# Mutational analysis of a minibinder against a DUF4252 protein

The target was a DUF4252 domain-containing protein from Bacteroidota.

Target sequence: MAIRKSKEKKLQVQDTLENVREKSMSALNQGGFKKIENNDNLNQIRAKFNNFFVVGNIEIIFAKNDDGVDINLKSTANADNIFALFSSPNDKIMKSFTDNY

Starting binder sequence: SPLLSIEEYEEIMRELFEEMKRLIREAGLEELLRQLEQMEREARELMREFREFLRERGIGERETRRLARLVFRDFMKIFNAFVRKFLRAAAQ

Predicted complex (target, then binder):
């Protein structure tokens, strides 16, 4: 019965890894994400997203390069209702992060 | 066939939110009021997306009513879960 779908998105920012991590944590908090788990050894943050109509999670992986930092986003969301036909739950999870970054 | 329009479903949704707000205010359950207002905002956004989807696809009135019934059905599952939460809280 559980249908889950994932979406990936990559952002490139000209900033230090430390600042990117700080801004990402702030964006997750402002976006209403919960159970935020930071793993510095893997350059990874995971968080849950649970509003009334969208249930899922986001995984963020940072990679430093010559031009700054790549922010690799992967959202996974429940998609087993009619809302998924016209509303992308993964896009809503992504937007909740990116609008606050 | 007596299918409701999207506007009729939206009016029912509006009435449900207003009545639940009234009950929650009378019970003095301020945190549940905040949660209900959040659900209402999310539901309004969902309906905006639904209308945009219908417009983009050029979906006619009969199929719109059929789809709206399904949207309302799934909305009611979530709304009814909230009503049960309210009833449990009000019983305490």
């Amino acid at each position: 019965m559980a249908i889950r779908k994932s979406k990936e998105k990559k952002l490139q920012v000209q900033d230090t890894l430390e600042n990117v991590r700080e801004k990402s944590m702030s964006a997750l908090n402002q976006g209403g994400f919960k159970k935020i788990e930071n793993n510095d050894n893997l350059n990874q943050i995971r968080a849950k997203f649970n509003n009334f109509f969208v249930v899922g999670n986001i995984e963020i992986i940072f990679a430093k390069n010559d031009d700054g930092v790549d922010i690799n986003l992967k959202s996974t969301a429940n998609a087993d209702n009619i809302f998924a036909l016209f509303s992308s739950p993964n896009d809503k999870i992504m937007k909740s992060f990116t609008d606050n970054y | 066939s007596p299918l409701l329009s999207i506007e009729e479903y939206e009016e029912i949704m509006r009435e449900l939110f207003e009545e639940m707000k009234r009950l929650i205010r009378e019970a003095g359950l301020e945190e549940l009021l905040r949660q209900l207002e959040q659900m209402e905002r999310e539901a309004r956004e969902l309906m905006r997306e639904f209308r945009e989807f219908l417009r983009e696809r050029g979906i006619g009135e009969r199929e719109t009513r059929r789809l709206a019934r399904l949207v309302f059905r799934d909305f009611m599952k979530i709304f009814n879960a909230f009503v049960r939460k309210f009833l449990r809280a009000a019983a305490q």

All structures and binding outcomes were computational predictions, and none was measured experimentally.

## Trial 1: Glu42Val and Glu49Val

In the starting design, which served as the first template, binder Glu42 lay against target Asn51, Phe52 and Phe53 and hydrogen-bonded to the Phe52 backbone. Binder Glu49, also on helix 2, formed a hydrogen bond with target Ser87 and a salt bridge with Lys92.

Changing both to valine left computed binding about the same, and the template was kept. Val42 touched target Asn51 and Phe53, and Val49 touched Phe86. Nonpolar contact may have offset the lost polar bonds.

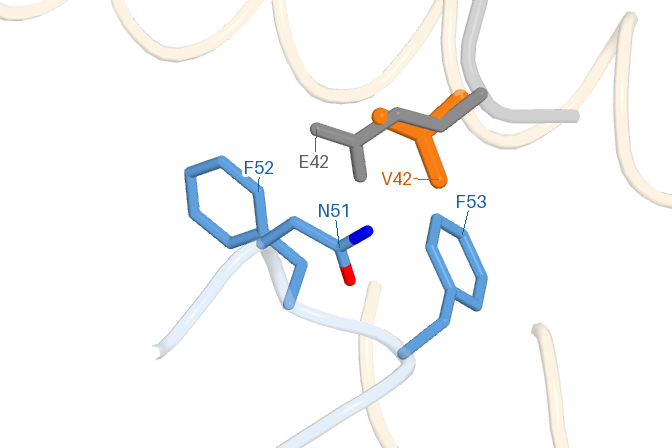
Glu42Val beside target Asn51, Phe52 and Phe53, with the old side chain gray, the new one orange and target residues blue. Only one of the repeated predictions is pictured each time, with dashes for its possible hydrogen bonds; the text goes by what most predictions agree on, which may be fewer bonds.

## Trial 2: Leu46Tyr and Phe53Arg

On helix 2, binder Leu46 contacted target Phe53, Phe83 and Phe86, while the binder's own Phe53 rested on target Leu85 and Phe86.

The mutations gave a large predicted loss, and the binder could not be placed reliably. Tyrosine may have crowded the target's rings, or charged arginine may have suited the nonpolar surface poorly.

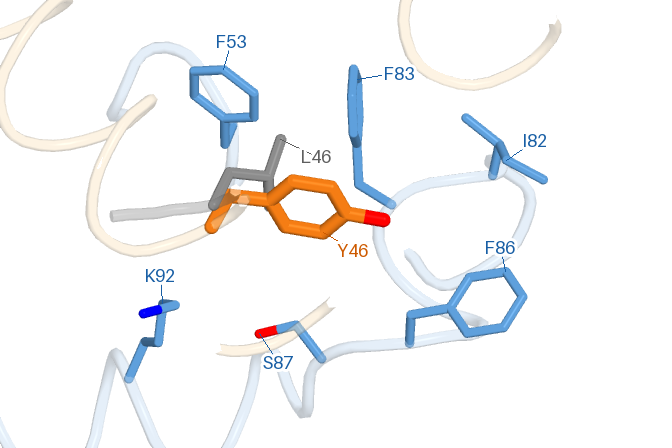
Leu46Tyr with target Phe53, Phe83, Phe86 and nearby residues.

## Trial 3: Val71Phe and Ile78Leu

On helix 3, binder Val71 touched target Ile82 and Phe86, and binder Ile78 touched target Phe52, Phe53 and Phe83.

Computed binding went down. Phe71 met target Phe83 and Phe86 but not Ile82, and Leu78 retained only target Phe53. Poorer packing along helix 3 probably outweighed new contacts on helix 2, including a salt bridge from binder Glu45 to target Lys92.

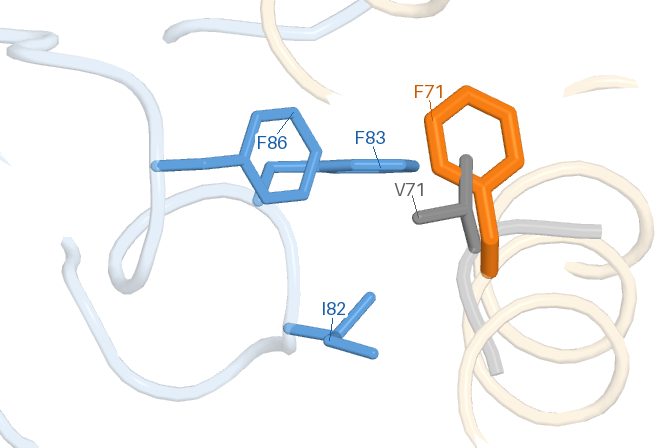
Val71Phe with target Ile82, Phe83 and Phe86.

## Trial 4: Glu49Trp and Phe50Trp

Tryptophan replaced both binder Glu49, the partner of target Ser87 and Lys92, and binder Phe50, which leaned on target Phe86.

The pair was predicted to weaken binding greatly, and no dependable bound arrangement emerged. Two adjacent indole rings may have been too bulky, and neither could supply the glutamate's charge.

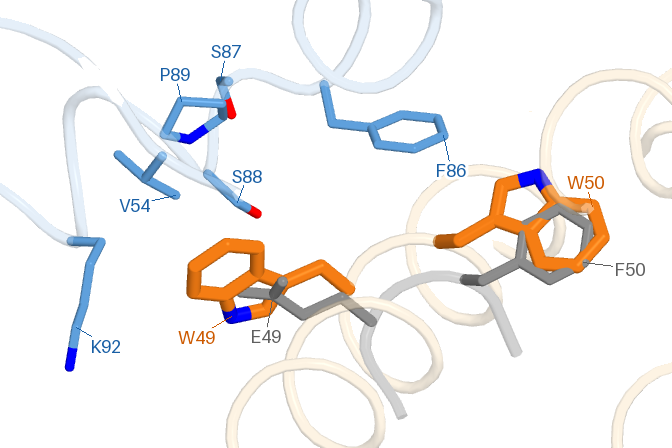
Glu49Trp and Phe50Trp with target residues including Phe86, Ser87 and Lys92.

## Trial 5: Leu46Ala and Phe53Tyr

Binder Leu46, which sat against target Phe53, Phe83 and Phe86, was shortened to alanine. Binder Phe53, next to target Leu85 and Phe86, acquired a hydroxyl group.

Computed binding went up, and this variant became the template. Ala46 still touched target Phe53 and Phe83, and Tyr53 kept the old ring's partners. Binder Gln35 now reached target Phe52, and binder Glu42 gained a hydrogen bond to the backbone of target Phe53, although binder Met39 lost contact with that residue. Alanine may have let helix 2 settle more snugly, but neither mutation was tested alone.

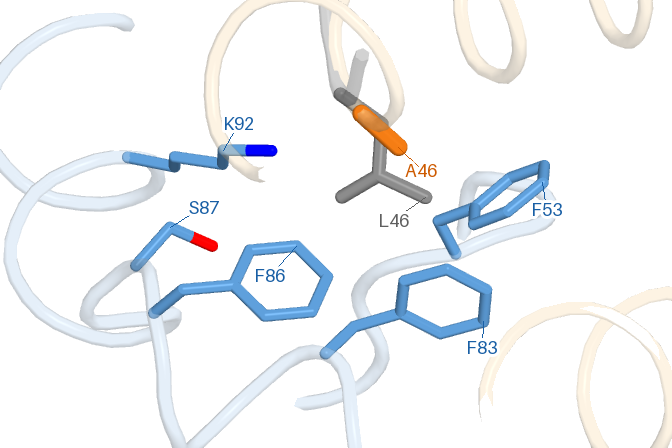
Leu46Ala with target Phe53, Phe83, Phe86, Ser87 and Lys92.

## Trial 6: Met39Thr and Ala46Asp

On helix 2 of the new template, Met39 touched target Phe52, and Ala46 faced target Phe53 and Phe83.

A large predicted loss followed, with no trustworthy model of the complex. Burying a charged aspartate against aromatic rings was a plausible cause, though the shorter, polar threonine could also have contributed.

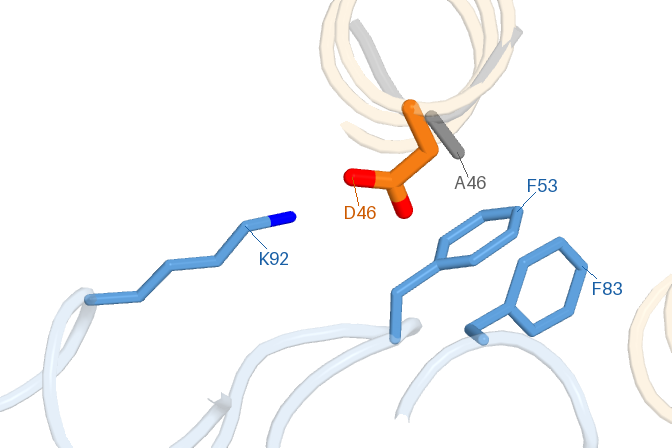
Ala46Asp, superimposed on the template's pose, with target Phe53, Phe83 and Lys92.

## Trial 7: Gln35Glu and Gln38Glu

Binder Gln35 and Gln38, both on helix 2 and both against target Phe52, became glutamates.

These mutations were predicted to weaken binding. Each glutamate only grazed Phe52, and binder Glu42 lost its hydrogen bond to the backbone of target Phe53. Because glutamine and glutamate are similar in shape, added negative charge near the ring and Glu42 was the likely cause.

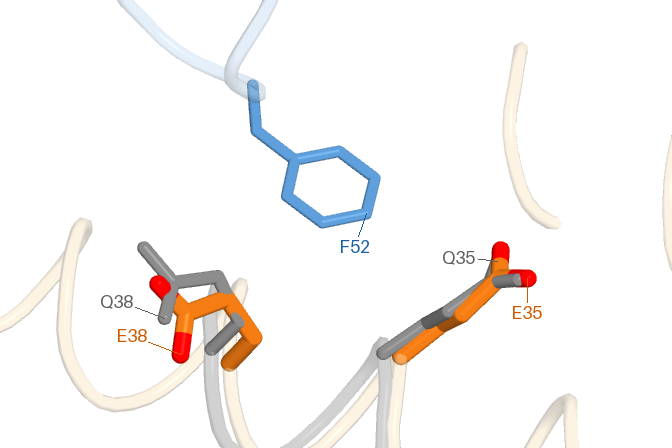
Gln35Glu and Gln38Glu with target Phe52.

## Trial 8: Met39Val and Asp74Ser

Binder Met39 contacted target Phe52. On helix 3, binder Asp74 lay against target Asn81, Ile82 and Phe83 and hydrogen-bonded to the Ile82 backbone.

Computed binding went down sharply. Ser74 touched only target Phe83 and lacked the hydrogen bond. Val39 reached target Phe52 and Phe53, but Phe52 lost its contacts with binder Gln35 and Gln38 and its backbone bond to binder Glu42. Serine was perhaps too short to anchor helix 3, although its effect could not be separated from that of valine.

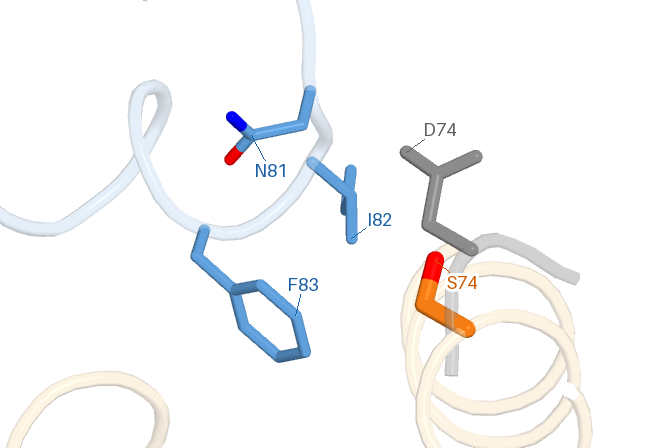
Asp74Ser with target Asn81, Ile82 and Phe83.

## Trial 9: Ile6Val and Ile78Phe

Binder Ile6, on helix 1, made no consistent contact with the target, whereas binder Ile78 sat against target Phe52 and Phe53.

The predicted loss was large. Phe78 kept both partners and added target Asn81 and Phe83. However, binder Glu42 lost its packing against target Phe52 and its backbone bond to target Phe53, which also parted from binder Ala46. The larger ring may have gained its contacts by disturbing the fit of helix 2.

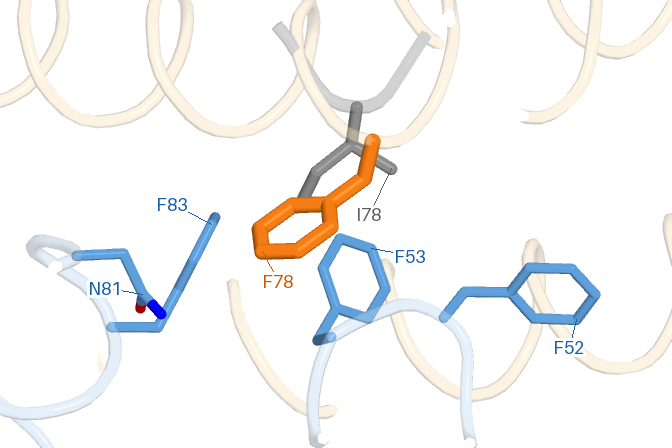
Ile78Phe with target Phe52, Phe53, Asn81 and Phe83.

## Trial 10: Phe50Met and Tyr53Lys

Two binder rings were replaced: Phe50, which touched target Phe86, and Tyr53, which touched target Leu85 and Phe86.

Together the mutations were predicted to weaken binding substantially. Met50 and Lys53 both still met target Phe86, but Lys53 missed Leu85, and binder Gln35 and Ala46 lost contact with target Phe52 and Phe53, respectively. Flexible chains, one of them charged, probably covered this nonpolar patch less well than rings.

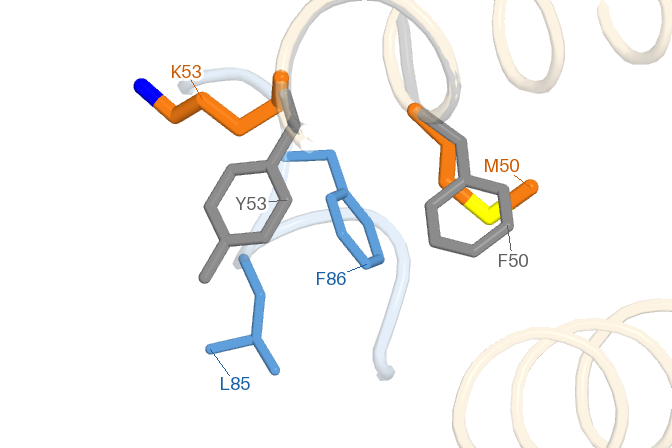
Phe50Met and Tyr53Lys with target Leu85 and Phe86.

## Trial 11: Glu49Trp and Val71Asp

Binder Glu49 lay along target Phe86 and Ser87 and paired with Lys92. Binder Val71 nestled among target Ile82, Phe83 and Phe86.

Computed binding went far down, and the binder's position was left uncertain. Aspartate would have put a charge in a hydrophobic site, while tryptophan removed a salt bridge. Either could have been responsible.

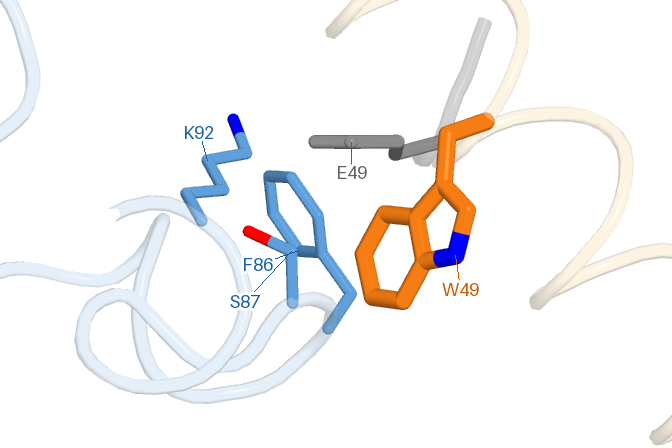
Glu49Trp, superimposed on the template's pose, with target Phe86, Ser87 and Lys92.

## Trial 12: Gln35Asn and Val71Ile

Binder Gln35, touching target Phe52, was shortened by one carbon. Binder Val71, touching target Ile82, Phe83 and Phe86, was enlarged by one.

The result was a predicted loss. Ile71 kept the same partners, but Asn35 scarcely reached target Phe52, and binder Glu49 no longer rested on target Ser87. Reduced reach at position 35 or crowding at position 71 may have accounted for it.

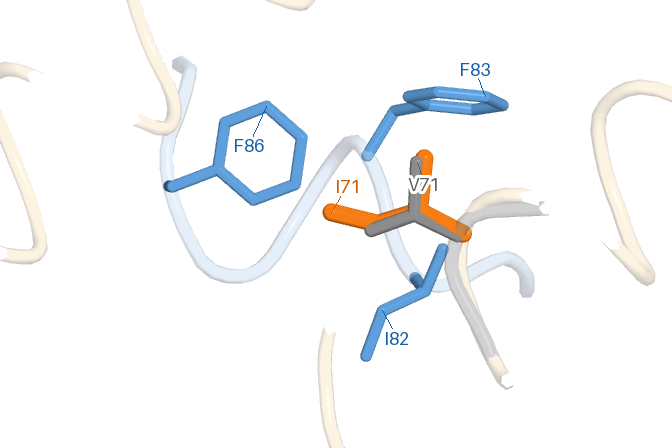
Val71Ile with target Ile82, Phe83 and Phe86.

## Trial 13: Glu19Val and Met39Phe

Binder Glu19, on helix 1, had no stable target partner, and binder Met39 touched only target Phe52.

The mutations were predicted to strengthen binding, and both entered the template. Phe39 contacted target Phe52 and Phe53, while Val19 stayed out of the interface. Binder Gln35 lost its contact with target Phe52, and binder Glu42 its bond to the backbone of target Phe53. Ring-to-ring packing probably outweighed these losses, although an indirect effect of Val19 could not be excluded.

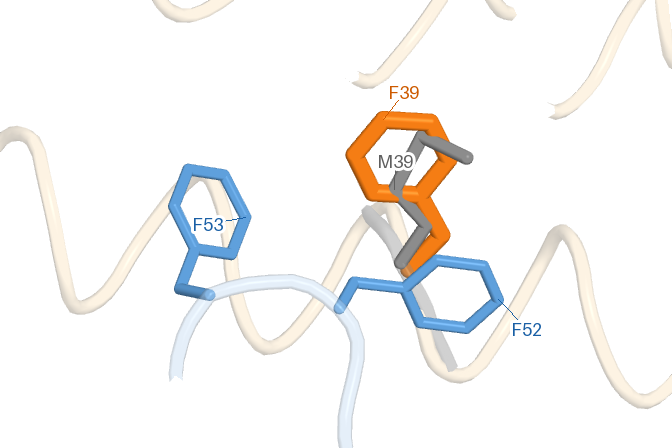
Met39Phe with target Phe52 and Phe53.

## Trial 14: Met13Ile and Glu42Leu

Binder Met13, on helix 1, made no lasting target contact. Binder Glu42 touched target Asn51, Phe52 and Phe53 and still bonded to the Phe52 backbone.

A predicted gain made this variant the template. Leu42 lay against target Asn51 and Phe53 without that hydrogen bond, and Ile13 remained outside the interface. Binder Glu49 regained its hydrogen bond to target Ser87, and binder Ile78 its contact with target Phe83. A nonpolar residue at position 42 may have been easier to bury beside the rings, consistent with the tolerance of valine in trial 1, but the share due to Ile13 was unknown.

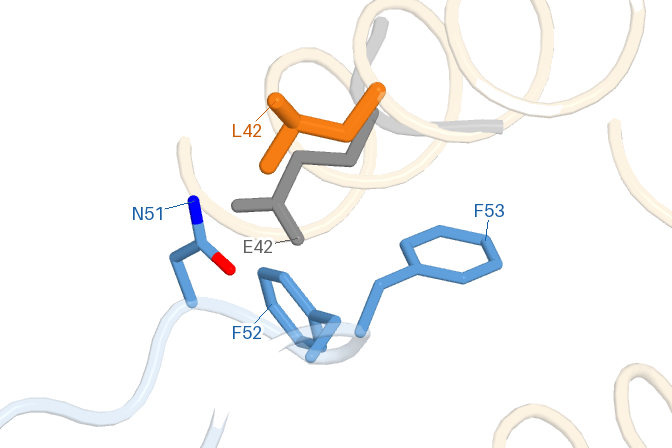
Glu42Leu with target Asn51, Phe52 and Phe53.

## Trial 15: Tyr53Leu and Phe75Ile

Binder Tyr53 covered target Leu85 and Phe86, and binder Phe75, on helix 3, met target Phe53.

With both rings replaced, computed binding went down steeply, and no reliable complex was obtained. Since both replacements were hydrophobic, aromatic size or shape probably mattered at one or both positions.

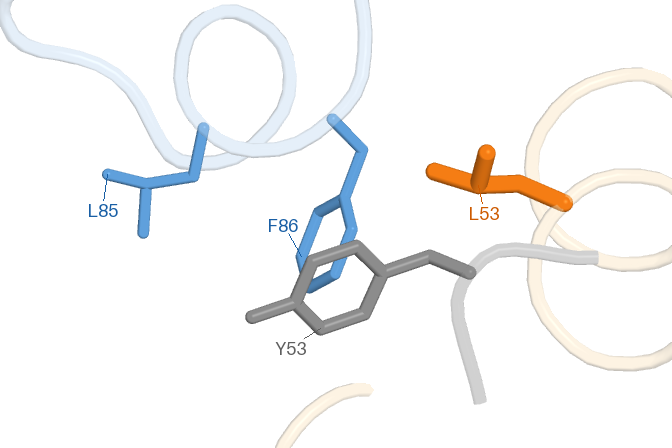
Tyr53Leu with target Leu85 and Phe86.

## Trial 16: Phe39Leu and Glu49Gln

Binder Phe39 lay against target Phe52 and Phe53, while binder Glu49 hydrogen-bonded to target Ser87 and formed a salt bridge with Lys92.

This pair produced a large predicted loss. Leu39 touched the same two rings, but Gln49 made neither polar bond and only brushed target Phe86 and Ser87. The missing charge may have contributed, yet trial 1 had removed it without a net loss, so losing the ring at position 39 may also have mattered.

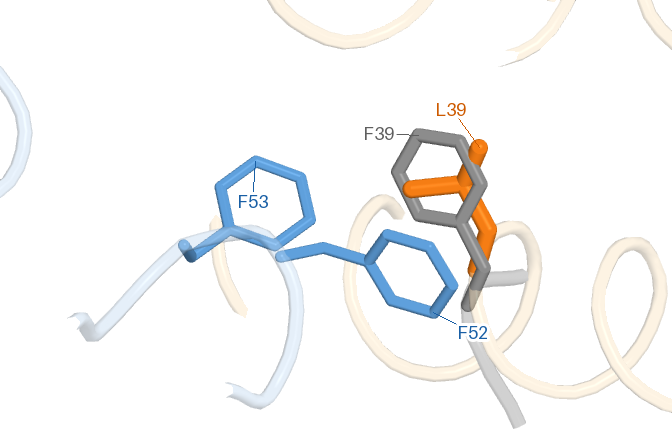
Phe39Leu with target Phe52 and Phe53.

## Final design and target preferences

The best design came from trial 14 and carried Met13Ile, Glu19Val, Met39Phe, Glu42Leu, Leu46Ala and Phe53Tyr. It showed a large predicted gain over the start, with a confidently modelled interface.

Final binder sequence: SPLLSIEEYEEIIRELFEVMKRLIREAGLEELLRQLEQFERLAREAMREFREYLRERGIGERETRRLARLVFRDFMKIFNAFVRKFLRAAAQ

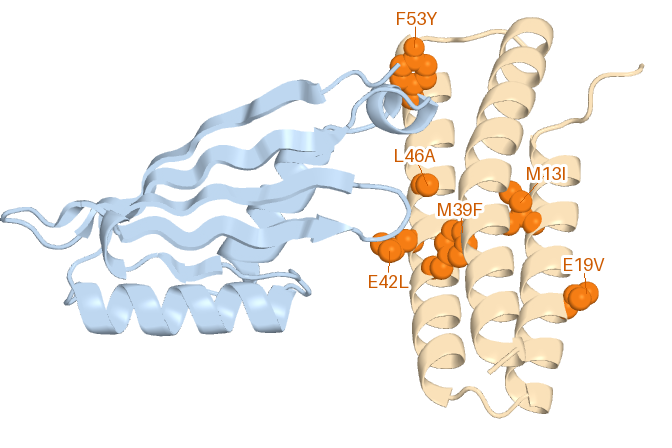
The final complex, with the target pale blue, the binder pale orange and side chains that differ from the start as orange spheres.

The predictions favored a binder whose helices 2 and 3 covered two hydrophobic features of the target: loop residues Phe52 and Phe53, and helical residues Ile82, Phe83, Leu85 and Phe86. Because mutations came in pairs, preferences at single positions remained inferences.

Against the loop, the favored binder offered an aromatic ring at 39, leucine at 42, a small alanine at 46 and isoleucine at 78, supported by Ala43, Phe75 and Phe82. Against the helical patch, it offered rings at 50 and 53 and a compact valine at 71, beside Leu70. Its polar anchors were Asp74, bonded to the backbone of target Ile82, and Glu45 and Glu49, paired with target Lys92, with Glu49 also bonded to target Ser87.

The predictions disfavored variants that added charge against these nonpolar surfaces at binder positions 35, 38, 46, 53 or 71, added bulk at 46, 49, 50, 71 or 78, shortened Asp74, or gave up the aromatic rings at 39, 50, 53 or 75.